# Designing a minibinder for a group II intron maturase domain

How does a small protein grip a surface crowded with lysines and arginines? These flexible, charged side chains are comfortable in water, so a partner must repay the cost of displacing it while also fitting the aromatic rings among them. The site belongs to a group II intron maturase-specific domain-containing protein from Pseudomonadota.

Target sequence: MPTKKLKSFKQAVKGKTPRNSGKPLRDVIHALNPLLRGFSQYFRIANAKQRFSALAHWIRRRLRSIQLKLWKKPQRLHRRLKQLGYQPPFKAISMRTWRNAASPLVHYAMPNEWFTGVGLYNLEEVETGKVFSVYAEW

Starting binder: QMSKYDRRLERIDKHIAEIITEMIIVLQEGDFDEDQREDLSEIRKELMSHLQFKEEVEEEREEENQ

Folding the sequences together gives this model.
């Protein structure tokens, strides 16, 4: 994958996912999806599967940090965990810094599968090379 | 036999493996500019947090097996 195109893409993603975004996460995702679709079409004929996977993890990490700050209170994170079947007690983490999205509790509250359910275009499910070749849908 | 702790540890180990795979892929992307160093710093923090969480779960299992 050309480094210049990858850097340009990452900068565009950062522009649509500022750490201090106050928008509902669905609105951030809706603004982000056209960029993701366009980028995936640009590289779909390359062997980019591993790079798409790493980018997907990076994007989800940014989105988790945005949602963490939007929740503001640890009780909201804990409520989400209980809804998913995890058992209290849960450690309280500060919701004021996006860096605390590194906590495993945040990953459990917003697992990879959940993002597809809320409408995030999933770069990991884009087939590269043969499946998305110009001949796949004749 | 698989205890509740074994299921939790298996899930934690799966996530740790995914984080390590992501770190390797990011390291293979080339130059270590500021953006890549920031990404690696976030990945490192996530990895260390999961490793500490794993230790806590293992300690809980040891205490319950006493």
């Amino acid at each position: 994958m050309p480094t210049k195109k990858l850097k340009s893409f990452k900068q565009a993603v950062k522009g649509k996912t500022p750490r201090n975004s106050g928008k509902p996460l669905r609105d951030v995702i809706h603004a982000l999806n056209p960029l993701l679709r366009g980028f995936s079409q640009y590289f779909r004929i390359a062997n980019a599967k591993q790079r798409f996977s790493a980018l997907a993890h990076w994007i989800r990490r940014r989105l988790r940090s945005i949602q963490l700050k939007l929740w503001k209170k640890p009780q909201r994170l804990h409520r989400r965990l209980k809804q998913l079947g995890y058992q209290p007690p849960f450690k309280a983490i500060s919701m004021r810094t996006w860096r605390n999205a590194a906590s495993p509790l945040v990953h459990y509250a917003m697992p990879n599968e959940w993002f597809t359910g809320v409408g995030l275009y999933n770069l990991e499910e884009v087939e590269t090379g043969k499946v998305f070749s110009v001949y796949a849908e004749w | 036999q698989m205890s509740k702790y074994d299921r939790r540890l298996e899930r934690i180990d799966k996530h740790i493996a995914e984080i390590i795979t992501e770190m390797i892929i990011v390291l293979q992307e080339g130059d270590f500019d500021e953006d890549q160093r920031e990404d690696l710093s976030e990945i490192r923090k996530e990895l260390m947090s999961h490793l500490q969480f794993k230790e806590e779960v293992e300690e809980e299992r040891e205490e319950e097996n006493q």

The 66-residue binder meets the target with two helices and their connecting loop. All structures and changes in binding are computed, and none is confirmed by measurement. Each trial edits the best design so far and is compared with it.

## 1. I12L/I25V

With I12L/I25V, the binder is predicted to hold the target more tightly. In helix 1, I12 only grazes target Y108, whereas L12 rests on target P104. V25 keeps target Q50 and A54 and adds R51. Binder R8 also gains contacts, and binder R11 forms a salt bridge with target E113. The reshaped hydrophobic side chains may seat the helix better, though neither edit is isolated. Both carry forward.

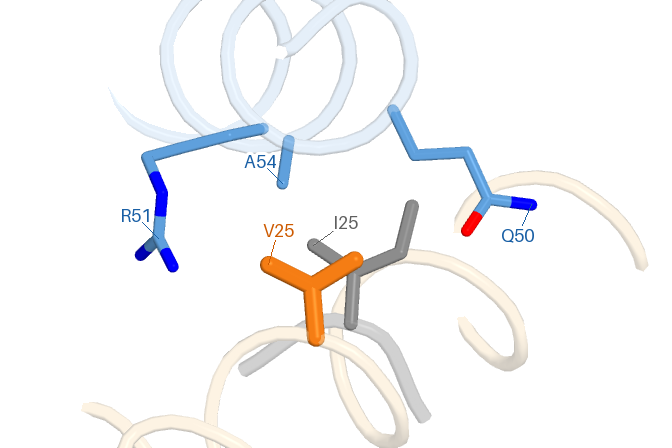
I25V beside target Q50, R51 and A54, with the old side chain gray, the new one orange and target residues blue. Only one of the repeated predictions is pictured each time, with dashes for its possible hydrogen bonds; some don't hold up in repeat predictions, and the text doesn't count them.

## 2. R8M/D31P

In the prediction, R8M/D31P appears neutral. In helix 1, M8 retains contacts with target Y86 and Y108 but loses arginine's hydrogen bond to the Q87 backbone. In the loop, P31 gives up a salt bridge to target K7. Binder D35 switches to that lysine, which may compensate. Neither edit is kept.

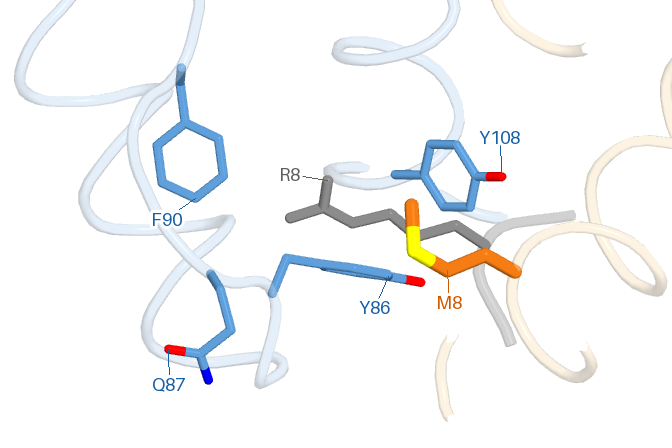
R8M near target Y86, Q87 and Y108.

## 3. E22F/D39N

When E22F/D39N is introduced, the modelled complex is far weaker. Beforehand, E22 in helix 1 touches target A54 and pairs with R61, while D39 in helix 2 brushes target K10 and W58. The variant cannot be placed reliably, so its contacts are unknown. Removing two negative charges from this basic site is a plausible cause, and the pair is discarded.

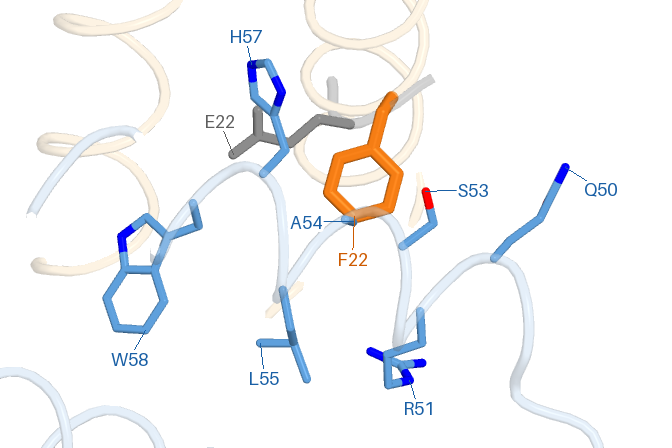
E22F laid onto the earlier design's pose, near target A54, H57 and W58.

## 4. E38V/F53Y

The E38V/F53Y variant brings no predicted gain or loss. In helix 2, E38 has only marginal contacts, and V38 has no steady ones. Y53 still lies against target P104 and Y108, though it loses L105, suggesting that either aromatic ring can cover this patch. The edits are left behind.

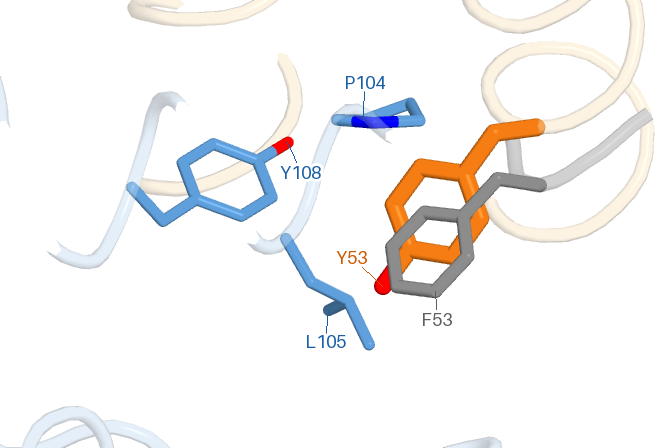
F53Y against target P104, L105 and Y108.

## 5. E18Q/E46R

After E18Q/E46R, the binder is expected to show a large loss in affinity. Originally, E18 in helix 1 hydrogen-bonds to target N112, while E46 in helix 2 bonds to target H57 and pairs with R61. No dependable arrangement emerges for the variant. Arginine facing target R61 would probably be repelled, but E18Q may contribute too. Both are dropped.

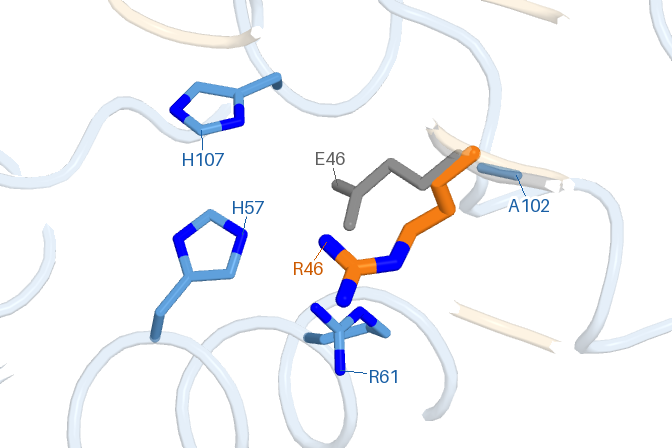
E46R laid onto the earlier design's pose, near target H57, R61, A102 and H107.

## 6. E18H/I43W

With E18H/I43W, the binder is predicted to hold the target much more loosely. Histidine replaces the glutamate that bonds to target N112, and a bulky tryptophan enters helix 2 where I43 just reaches target R61. Lost bonding or crowding could be responsible, but the variant's placement is too uncertain to tell. Neither edit stays.

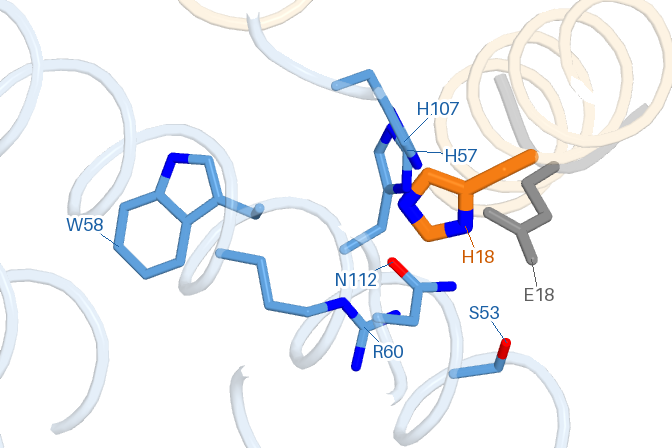
E18H laid onto the earlier design's pose, near target H57, R60 and N112.

## 7. R8M/K45E

By computation, R8M/K45E appears to boost binding. In helix 2, K45 holds a positive charge near target R99, whereas E45 lies against that arginine and forms a salt bridge. Binder S41 also gains a hydrogen bond to it. M8 behaves as in the neutral trial 2, so turning repulsion into attraction is the likelier explanation, although K45E is not tested alone. Both edits carry forward.

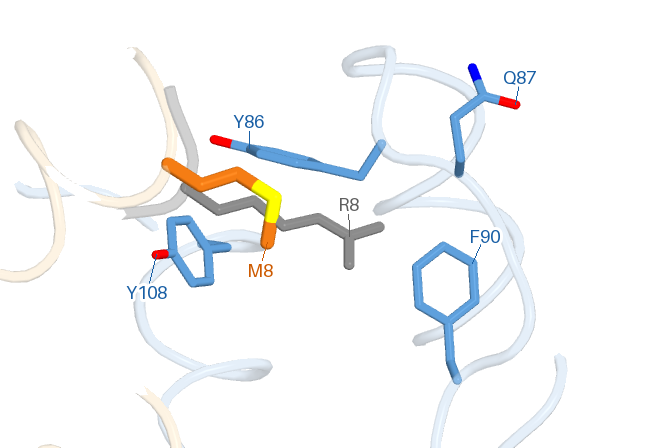
R8M beside target Y86, Q87, F90 and Y108.

## 8. E22L/V25A

When E22L/V25A is introduced, the predicted complex is much weaker. Leucine cannot reproduce E22's hydrogen bond to target H57 or its salt bridge with R61. Alanine offers less surface than V25 to target Q50, R51 and A54. Either loss could matter, and there is no trustworthy bound structure to inspect. The pair is set aside.

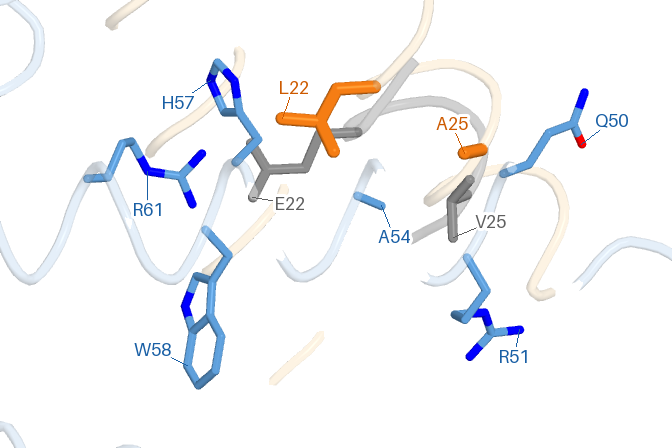
E22L/V25A near target Q50, R51, A54, H57 and R61.

## 9. E22D/E56Q

The E22D/E56Q variant is predicted to bind worse and is dropped. The shorter D22 preserves the bonds to target H57 and R61 but no longer touches W58. In helix 2, uncharged Q56 loses the salt bridge that E56 makes with target K91. Retaining an acid at binder position 22 may explain why the setback is smaller than in trials 3 and 8.

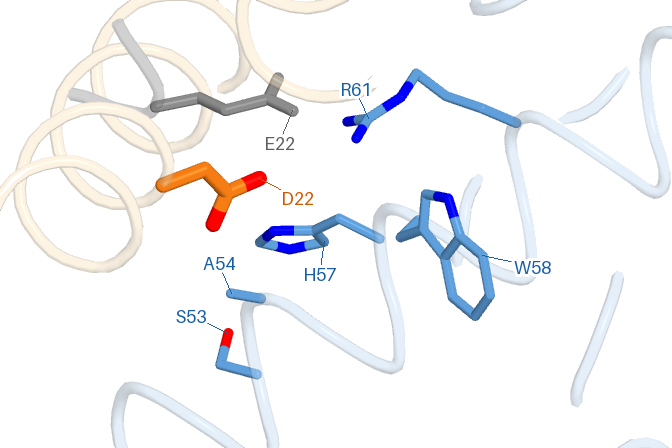
E22D among target A54, H57, W58 and R61.

## 10. D39E/Q52E

After D39E/Q52E, computed affinity is about level with the best design so far. The longer E39 turns glancing contacts into a salt bridge with target K10 and packing against W58. Position 52, also in helix 2, makes no lasting contact either way. The added contacts bring no evident benefit, and neither edit is retained.

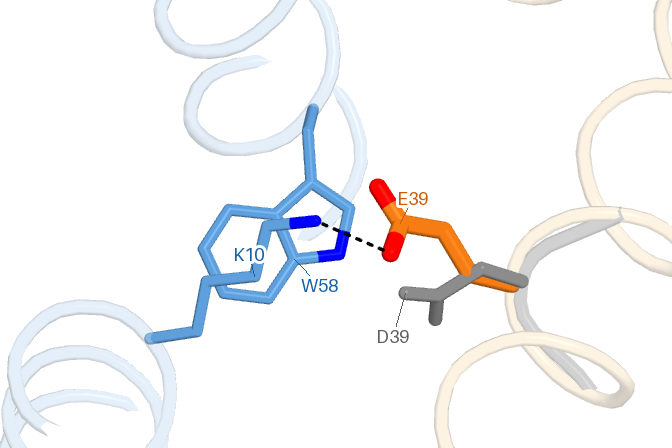
D39E beside target K10 and W58.

## 11. L12M/E56A

With L12M/E56A, the binder is modelled to bind far more loosely. L12 by now only skims target P104 and Y108, and M12 skims just Y108. A56 loses the salt bridge to target K91, while binder M8 and H50 also lose contacts. Both variants lacking E56 fare worse, which suggests its charge matters, though each carries another edit. The pair is rejected.

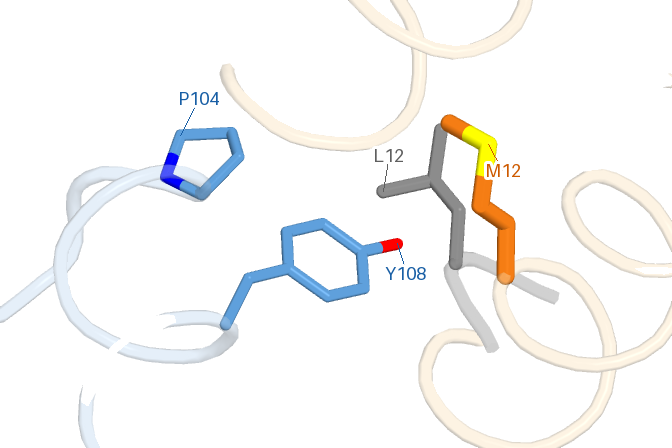
L12M near target P104 and Y108.

## 12. T21N/E29D

In the model, T21N/E29D appears to strengthen binding. In helix 1, T21 hardly reaches target Q50, whereas N21 hydrogen-bonds to both its backbone and side chain, a role suited to an amide that can donate and accept. Shortening E29 to aspartate trades target L6 and K10 for a salt bridge with R51. Together, the edits may secure this stretch of helix, and both carry forward.

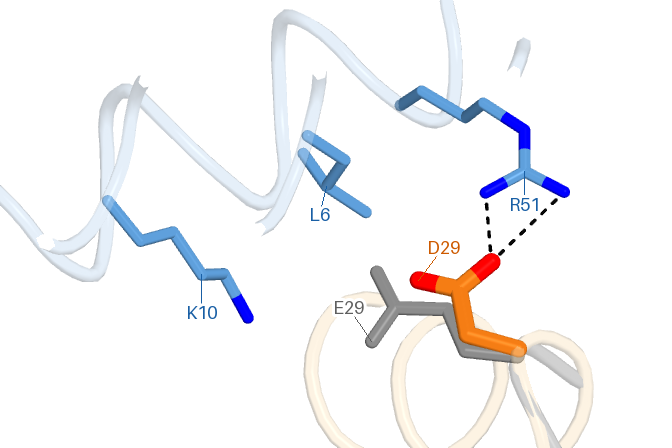
E29D with target L6, K10 and R51.

## 13. N21R/H50Y

When N21R/H50Y is introduced, the computed complex is far weaker. Binder R21 loses asparagine's contacts with target Q50. In helix 2, binder Y50 still rests on target P104 but lacks histidine's contact with H107 and hydrogen bond to the A102 backbone. The larger side chains presumably cannot match the earlier bonding geometry. Neither is kept.

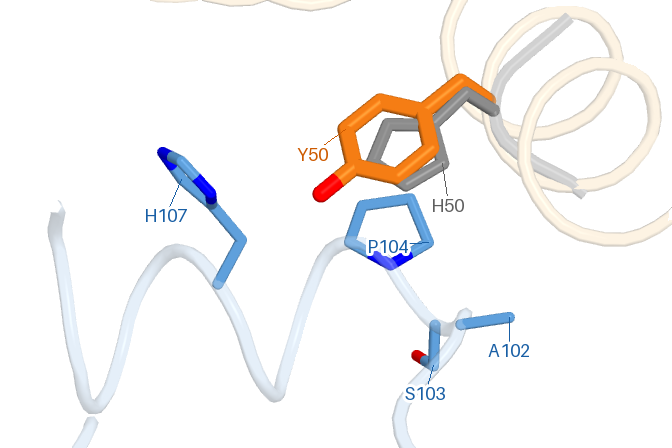
H50Y near target A102, P104 and H107.

## 14. N21G/D29G

The N21G/D29G variant is expected to bind worse and is discarded. Without side chains, these positions lose the hydrogen bonds to target Q50 and the salt bridge with R51. Glycine also tends to destabilize helices, which may add to the cost.

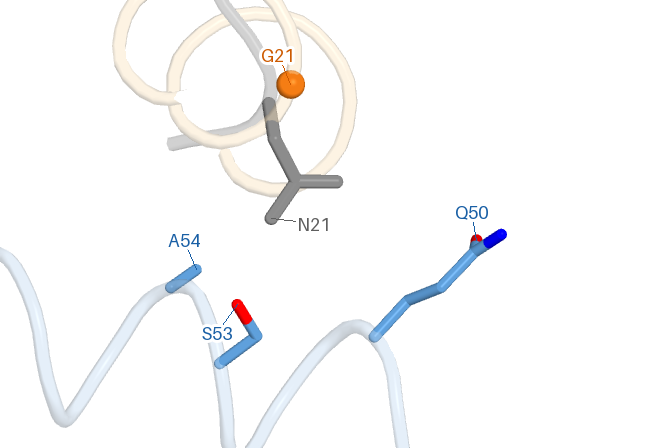
N21G beside target Q50, S53 and A54.

## 15. M8I/D31E

After M8I/D31E, predicted affinity is essentially unchanged. I8 preserves the backbone hydrogen bond to target Y108, which needs no particular side chain. E31 keeps the loop's salt bridge with target K7 and adds a contact with T3. The main interactions survive, consistent with the tie, and the edits are not adopted.

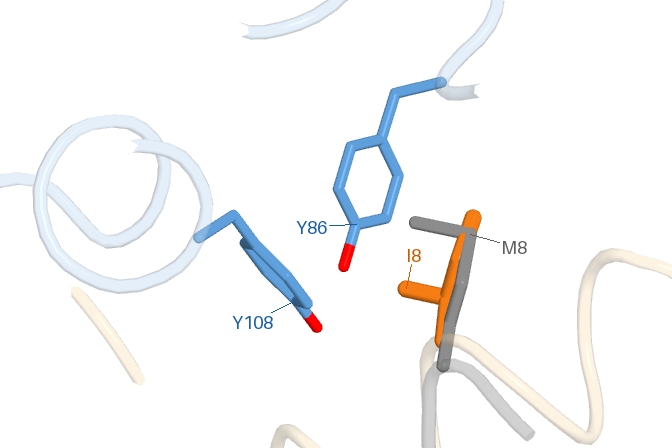
M8I near target Y86 and Y108.

## 16. F32G/S41E

By prediction, F32G/S41E appears neutral. Loop position 32 has no steady contact before or after. In helix 2, E41 replaces serine's hydrogen bond to target R99 with a salt bridge, perhaps adding little because binder E45 already pairs with that arginine. Neither edit carries forward.

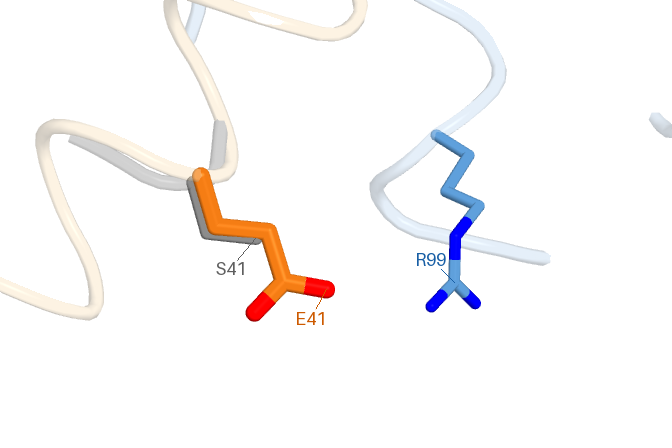
S41E beside target R99.

## The resulting design

The overall best comes from trial 12 and carries R8M/I12L/T21N/I25V/E29D/K45E. It is predicted to bind far better than the start, with a confidently modelled interface.

Final sequence: QMSKYDRMLERLDKHIAEIINEMIVVLQDGDFDEDQREDLSEIREELMSHLQFKEEVEEEREEENQ

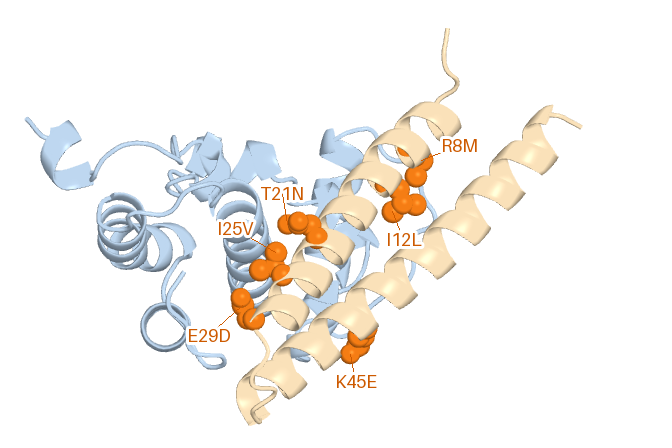
The final complex, with the target pale blue, the binder pale orange and side chains that differ from the start as orange spheres.

## What this target wants

The predictions favor an acidic binder face. Binder E22, E42 and E46 surround target R61, E45 pairs with target R99, E56 with target K91, and D29 with target R51. They also favor compact hydrogen-bonding side chains, with binder N21 at target Q50 and binder H50 at the target A102 backbone, alongside binder E18 at target N112. Packing comes from a modest hydrophobic residue at binder position 25 and an aromatic ring at 53.

Because edits come in pairs, individual roles remain inferences. The predictions argue against removing the acids at binder positions 18, 22, 46 and 56, placing positive charge opposite target R61 or R99, adding bulk at binder positions 21, 43 and 50, or putting glycine at 21 and 29. Binder positions 8, 31, 32, 38 and 52 appear more tolerant, and an extra salt bridge does not guarantee a predicted gain.